# Redesigning a minibinder for an archaeal winged helix domain

The target was a putative transcription regulator (winged helix DNA-binding domain) from Archaea.

Target sequence: MEEKLIKAVSHIKASKYRYKIMISISNKIKLPSEISRDVGIRLNHVSAVLNDLKSHELVECLNEDAKKGRLYKLTKLGKNAIQIIDDQH

Starting binder: NARERHRRRIREMREALRRSESLEDLKAAVKKALLEELQDVYERLEAAGGDSPEEERAMRRYMDLLSRMYDAESLTEAKNILREALEEAEAEQ

Computed backbone of the complex, before any changes:
Amino acid sequence: MEEKLIKAVSHIKASKYRYKIMISISNKIKLPSEISRDVGIRLNHVSAVLNDLKSHELVECLNEDAKKGRLYKLTKLGKNAIQIIDDQH
Amino acid sequence: NARERHRRRIREMREALRRSESLEDLKAAVKKALLEELQDVYERLEAAGGDSPEEERAMRRYMDLLSRMYDAESLTEAKNILREALEEAEAEQ
């Protein structure tokens, strides 16, 4: 298992909200407001976790220049890390 | 002006469908057009207080198309996805 992937898995497992937010996105593209509804936490909390996940290359924003309506998807690293976590059942 | 922006983006996606010879070029052109469309839809939905079924459906449709284009792994697959979406949009008008 690649060292970068191992660190990603550990980072996601350290917070249930990191995991829940990433599962909310899965293979889709989502707005922070959609994630907030799915996970059941406030929008500013979602935004903070998304910024953290982005800084770890687990998610990406498709429209960084937008001040509103930012769209998020999982990166390949993020998808691979989630798959590993889910396979560990 | 919103209708003119929409028509321009549709024209841009049709042109990309015809002329793109690489997956990367097609994806970039469609991504640009769809993100602009999504911004317009998002602003209208926000102005309506999140209570516009028509705008919600449009947003979901554009987000689905964007996701499918992003995940496409060949130029042929991407062109088929885009062609189908453009034909569907034309039929609804």
């Amino acid at each position: 298992m690649e060292e970068k992937l191992i660190k990603a898995v550990s980072h996601i497992k350290a917070s249930k909200y990191r995991y829940k937010i990433m599962i909310s996105i899965s293979n889709k593209i989502k707005l922070p407001s959609e994630i907030s509804r799915d996970v059941g936490i406030r929008l500013n909390h979602v935004s903070a976790v998304l910024n953290d996940l982005k800084s770890h290359e687990l998610v990406e924003c498709l429209n960084e220049d937008a001040k509103k309506g930012r769209l998020y998807k999982l990166t390949k690293l993020g998808k691979n890390a989630i798959q590993i976590i889910d396979d560990q059942h | 002006n919103a209708r003119e922006r929409h028509r321009r983006r549709i024209r841009e996606m049709r042109e990309a469908l015809r002329r793109s010879e690489s997956l990367e070029d097609l994806k970039a052109a469609v991504k640009k057009a769809l993100l602009e469309e999504l911004q317009d839809v998002y602003e209208r939905l926000e102005a309506a207080g999140g209570d516009s079924p028509e705008e919600e459906r449009a947003m979901r449709r554009y987000m689905d198309l964007l996701s499918r284009m992003y995940d496409a792994e060949s130029l042929t697959e991407a062109k088929n996805i885009l062609r189908e979406a453009l034909e569907e949009a034309e039929a609804e008008q």

All structures and binding changes described here were predicted by a computational model, not measured.

## Step 1: R60K and Y70F

Together, R60K and Y70F appeared to impair predicted binding. In the binder's third helix, Arg60 had formed a salt bridge with target Glu34, while Tyr70 had hydrogen-bonded to target Glu60 and rested against target Leu62 and Lys73.

Lysine kept the charge but shortened the reach, phenylalanine dropped the hydroxyl, and neither held a steady contact. Binder Glu46 also lost its salt bridge to target Lys68, though binder Leu38 reached target Leu71. Either substitution could have been responsible, and the starting design remained the current lead.

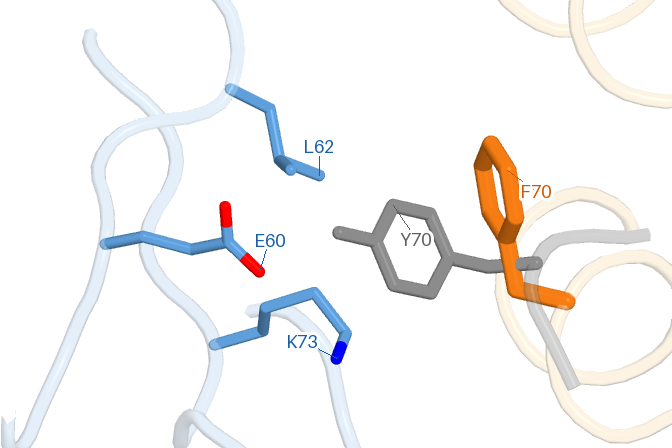
Y70F near target Glu60, Leu62 and Lys73, with the old side chain in gray, the new one in orange and target residues in blue. Throughout, dashed lines are the polar contacts of just the one model drawn; the description keeps to bonds found in a majority of the models.

## Step 2: Y70D

Our model estimated that Y70D left binding about the same. Aspartate gave up the tyrosine's hydrogen bond and packing but formed a salt bridge with target Lys73. The new charge pair may have offset those losses, suggesting that this position did not require a ring. The substitution was not kept.

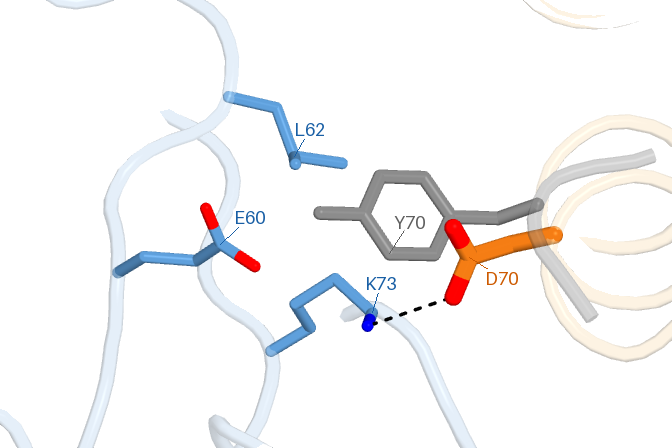
Y70D beside target Glu60, Leu62 and Lys73.

## Step 3: K31F and Y42V

Bottom line on K31F with Y42V: much poorer predicted binding. Both positions lay in the binder's second helix, where Lys31 had only grazed target Leu62 and Tyr42 had nestled against target Leu31, Lys68 and Gly69.

The model could not place this variant on the target with confidence, leaving no new contacts to interpret. A short, branched valine would plausibly struggle to replace a broad ring, but the pair could not be disentangled. Both were dropped.

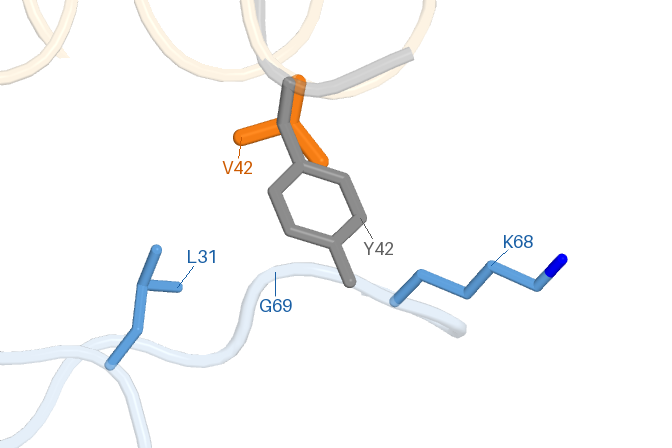
Y42V with target Leu31, Lys68 and Gly69.

## Step 4: S67Y

With S67Y in place, predicted binding was far stronger than for the current lead. Ser67, in the binder's third helix, had hydrogen-bonded to the backbone of target Asn27 and touched target Ile29. Tyrosine spread across the target's loop residues Asn27, Lys28 and Ile29, reached Lys73, and hydrogen-bonded to both Asn27 and Lys79.

Lysine side chains have long hydrocarbon stems, so this polar-looking patch probably offered a good bed for a ring with a polar tip. Binder Arg60 also gained a hydrogen bond to the backbone of target Ile29, and binder Leu38 met target Leu71. Binder Met63 lost contact with target Lys30, and binder Tyr70 its hydrogen bond to target Glu60. This design became the current lead.

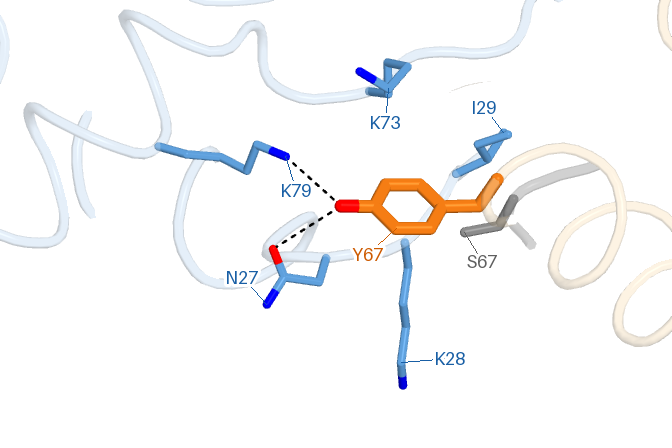
S67Y among target Asn27, Lys28, Ile29, Lys73 and Lys79.

## Step 5: Y70L and A85G

Y70L and A85G together appeared to improve predicted binding. Binder Tyr70 had been lying against target Leu62 and Lys73; leucine kept only Leu62, a natural hydrophobic partner. Position 85, in the binder's fourth helix, had no lasting contact as either alanine or glycine, while binder Leu35 picked up a contact with target Asn63.

A smaller residue may have fitted better beside the new Tyr67, but neither substitution was tested alone. Both were carried forward.

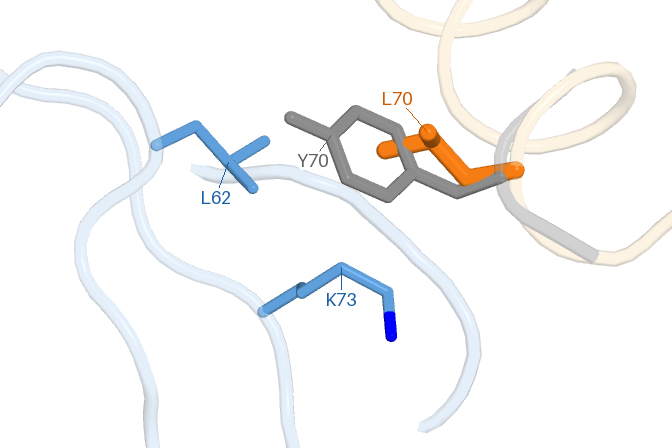
Y70L next to target Leu62 and Lys73.

## Step 6: L35Y

Our model estimated that L35Y sharply diminished binding. Leu35, in the binder's second helix, had sat against target Leu62 and Asn63. Tyrosine retained only Leu62, and nearby binder Leu38 came away from target Leu71. The larger, stiffer side chain probably disturbed the fit of this part of the helix, and leucine stayed.

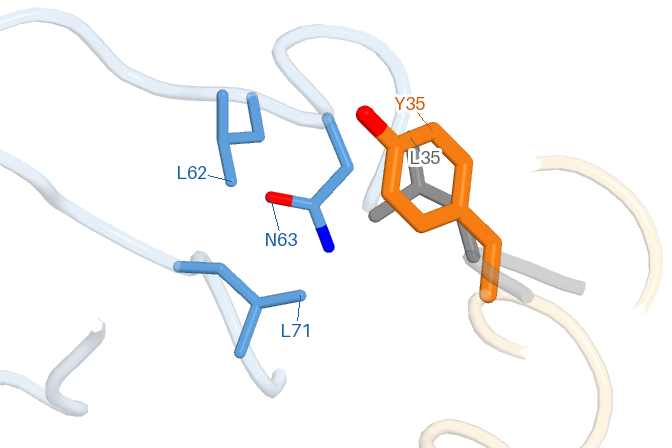
L35Y near target Leu62, Asn63 and Leu71.

## Step 7: R60M and Y67H

Bottom line on R60M with Y67H: far poorer predicted binding. Uncharged methionine could reproduce neither binder Arg60's salt bridge to target Glu34 nor its hydrogen bond to the target Ile29 backbone. Histidine still covered target Asn27, Lys28 and Ile29 and bonded to the Asn27 backbone, but its smaller ring missed Lys73 and Lys79.

Binder Glu46 and Met63 also lost packing, which a new salt bridge from binder Asp71 to target Lys73 evidently did not make up for. Both substitutions may have contributed, and neither was kept.

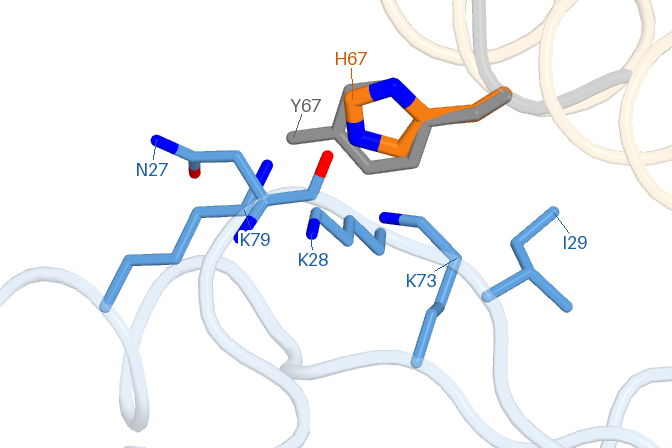
Y67H with target Asn27, Lys28, Ile29, Lys73 and Lys79.

## Step 8: Y67I and L70S

With Y67I and L70S in place, binding was predicted to be much weaker than for the current lead. Isoleucine touched target Lys28 and Ile29 but had no hydroxyl to continue the tyrosine's hydrogen bonds. Serine lost the leucine's contact with target Leu62.

Binder Arg60 also let go of both its partners, and binder Leu35 left target Asn63. Shrinking residues on adjacent helical turns may have loosened the wider interface. The pair was discarded.

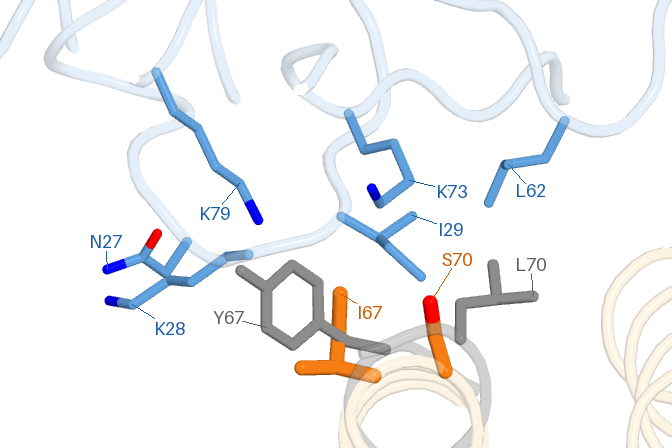
Y67I and L70S facing target Asn27, Lys28, Ile29, Leu62, Lys73 and Lys79.

## Step 9: Y42S

Y42S appeared to impair predicted binding severely. Binder Tyr42 had covered target Leu31, Lys68 and Gly69, whereas serine made no stable contact. Having no side chain, glycine lets a flat ring lie close to the backbone, and serine was presumably too small to fill that space. Tyrosine was retained.

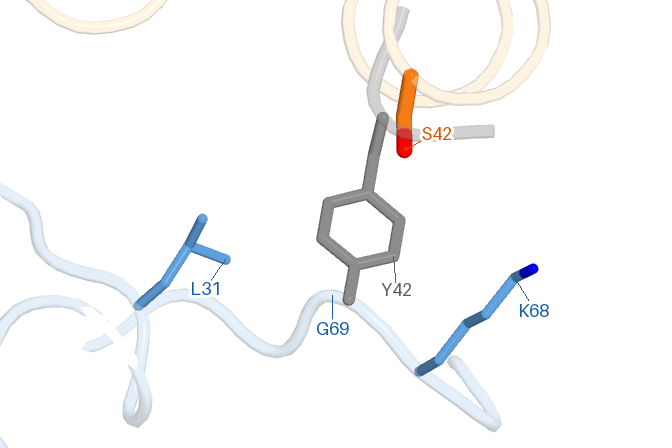
Y42S opposite target Leu31, Lys68 and Gly69.

## Step 10: D71T

Our model estimated that D71T boosted binding. Asp71, in the binder's third helix, had formed a salt bridge with target Lys79, while threonine merely brushed target Lys73.

The contacts did not explain the gain. Exposed salt bridges can be worth little once the cost of shedding water is paid, and binder Tyr67 already engaged Lys79, so this one may have been dispensable. D71T joined the current lead.

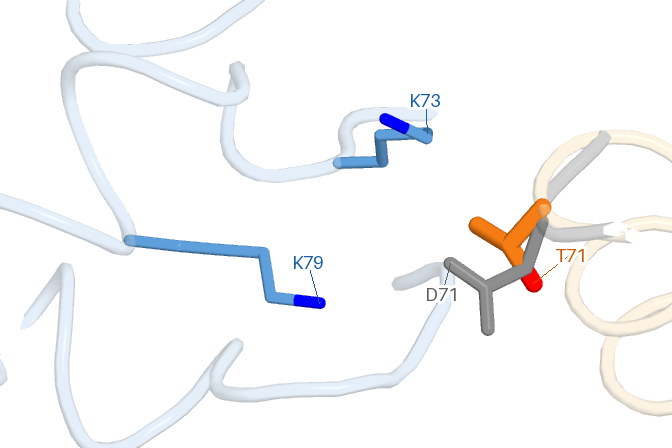
D71T beside target Lys73 and Lys79.

## Step 11: Y67N

Bottom line on Y67N: poorer predicted binding. Asparagine hydrogen-bonded to the backbone of target Asn27 and touched target Ile29, much as the original serine had. It lacked tyrosine's contacts with target Lys28, Lys73 and Lys79, suggesting that a polar group needed the ring's surface and reach to make the most of this site. Tyr67 stayed.

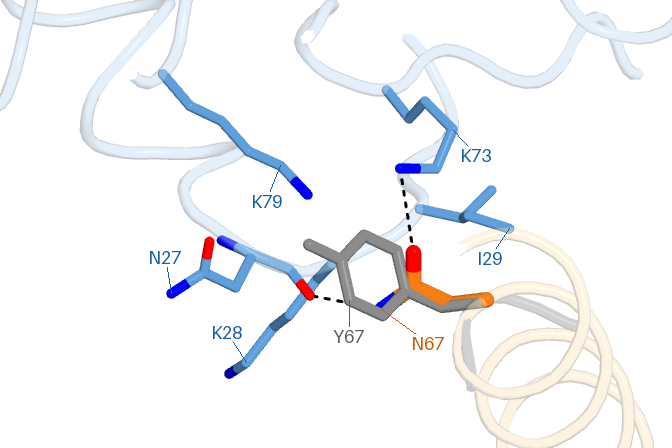
Y67N amid target Asn27, Lys28, Ile29, Lys73 and Lys79.

## Step 12: L35F

With L35F in place, modelled binding was weaker than for the current lead. Phenylalanine kept target Leu62 but traded Asn63 for Leu71, which binder Leu38 no longer touched. Binder Met63 gained target Leu31, while binder Arg60 came close to the like charge of target Lys28.

Both rings tried at position 35 thus cost Leu38 its contact, pointing to crowding as the likely problem. L35F was set aside.

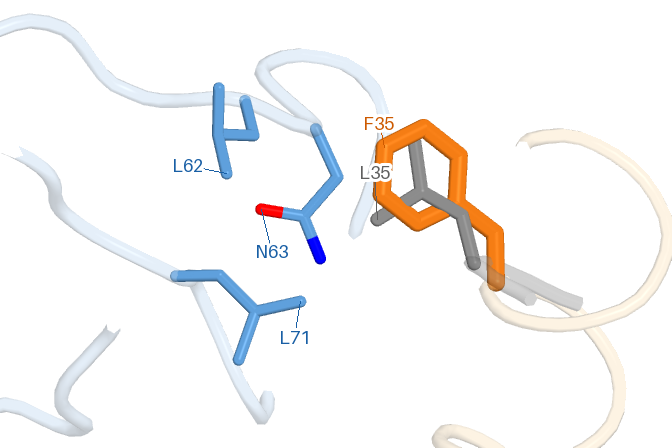
L35F with target Leu62, Asn63 and Leu71.

## Step 13: Y42F and Y67Q

The combination of Y42F and Y67Q appeared to impair predicted binding. Phenylalanine preserved binder Tyr42's packing against target Leu31, Lys68 and Gly69. Glutamine, though longer than asparagine, again managed only the target Asn27 backbone bond and the Ile29 contact. That made position 67 the likelier cause, and the current lead was unchanged.

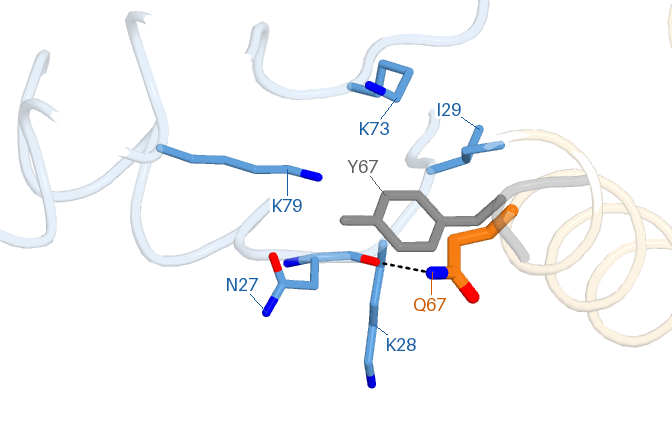
Y67Q near target Asn27, Lys28, Ile29, Lys73 and Lys79.

## Step 14: Y42F

Our model estimated that Y42F alone did not appreciably change binding. The ring still lay against target Leu31, Lys68 and Gly69, so the hydroxyl seemed unnecessary here. This also supported Y67Q as the source of the previous step's loss. The current lead kept its tyrosine.

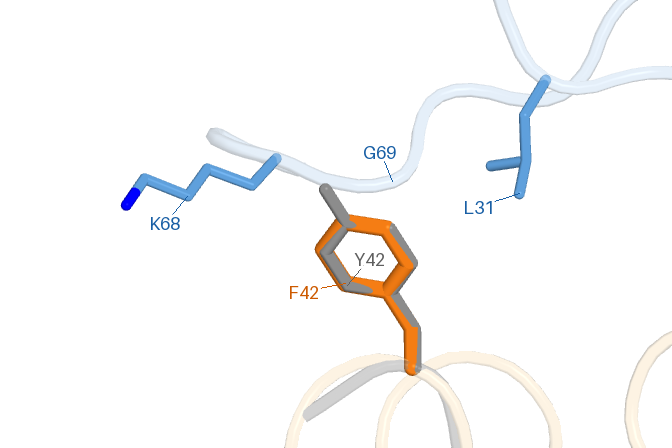
Y42F alongside target Leu31, Lys68 and Gly69.

## Step 15: R60E

Bottom line on R60E: much poorer predicted binding. Binder Arg60 had paired with target Glu34 and donated a hydrogen bond to the target Ile29 backbone. Glutamate could do neither, and its negative charge would be expected to repel Glu34.

Nearby packing shifted too: binder Met59 lost target Leu31, and binder Met63 moved from target Leu71 to Leu31. Arginine may therefore have helped position the third helix, and it was retained.

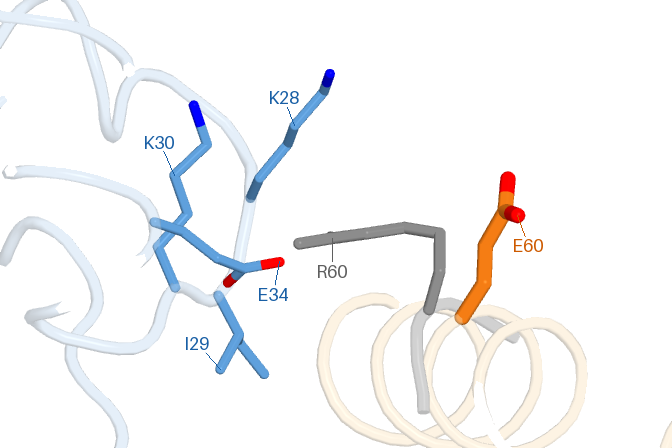
R60E with target Lys28, Ile29, Lys30 and Glu34.

## Step 16: K31E

With K31E in place, predicted binding was about the same as for the current lead. Binder Lys31's faint contact with target Leu62 disappeared, as did binder Leu35's contact with target Asn63. Tolerance of a charge reversal suggested that position 31 was peripheral. The substitution was not adopted.

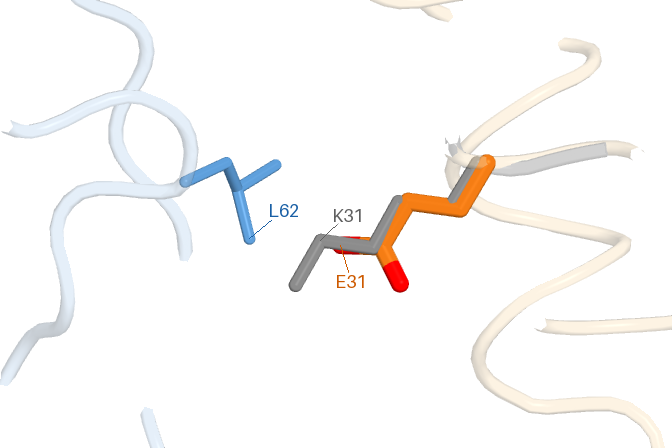
K31E near target Leu62.

## The final design

The best design carried S67Y, Y70L, D71T and A85G. Its interface was modelled with confidence, and it was predicted to bind far better than the starting design.

Final sequence: NARERHRRRIREMREALRRSESLEDLKAAVKKALLEELQDVYERLEAAGGDSPEEERAMRRYMDLLYRMLTAESLTEAKNILREGLEEAEAEQ

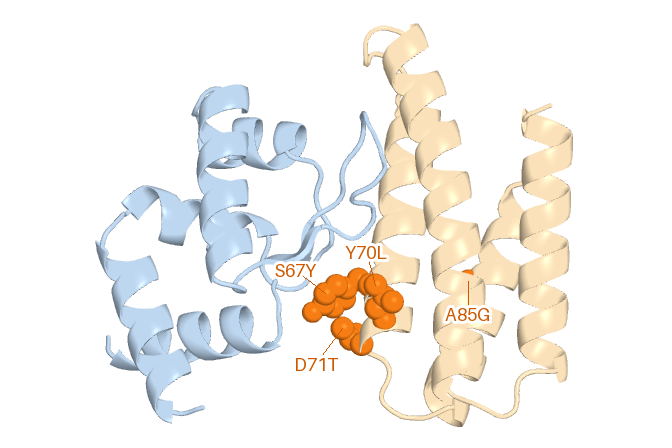
The final complex, with the target in pale blue, the binder in pale orange and side chains that differ from the start as orange spheres.

## What this target wants from a binder

The predictions favored an interface built on the binder's second and third helices, with Tyr67, Arg60 and Tyr42 as its main anchors. Position 67 did best with tyrosine, whose ring covered the target's Asn27–Ile29 loop and whose reach extended to target Lys73 and Lys79. Position 60 did best with arginine, engaging both target Glu34 and the Ile29 backbone. Position 42 called for a ring, tyrosine or phenylalanine, over target Leu31, Lys68 and Gly69.

Around these, the model preferred leucine at binder position 35, against target Leu62 and Asn63. Binder Leu70 also met Leu62, although its predicted benefit was never separated from A85G, and neutral threonine beat aspartate at binder position 71. The binder's Leu38, Met59, Met63 and Leu66 added hydrophobic packing, its Gln39 bonded to the backbone of target Lys68, and its Glu46 paired with that lysine's charge, but none of these was varied.

The predictions argued against small side chains at binder position 42, smaller replacements for Tyr67, a negative charge at 60 and aromatic bulk at 35.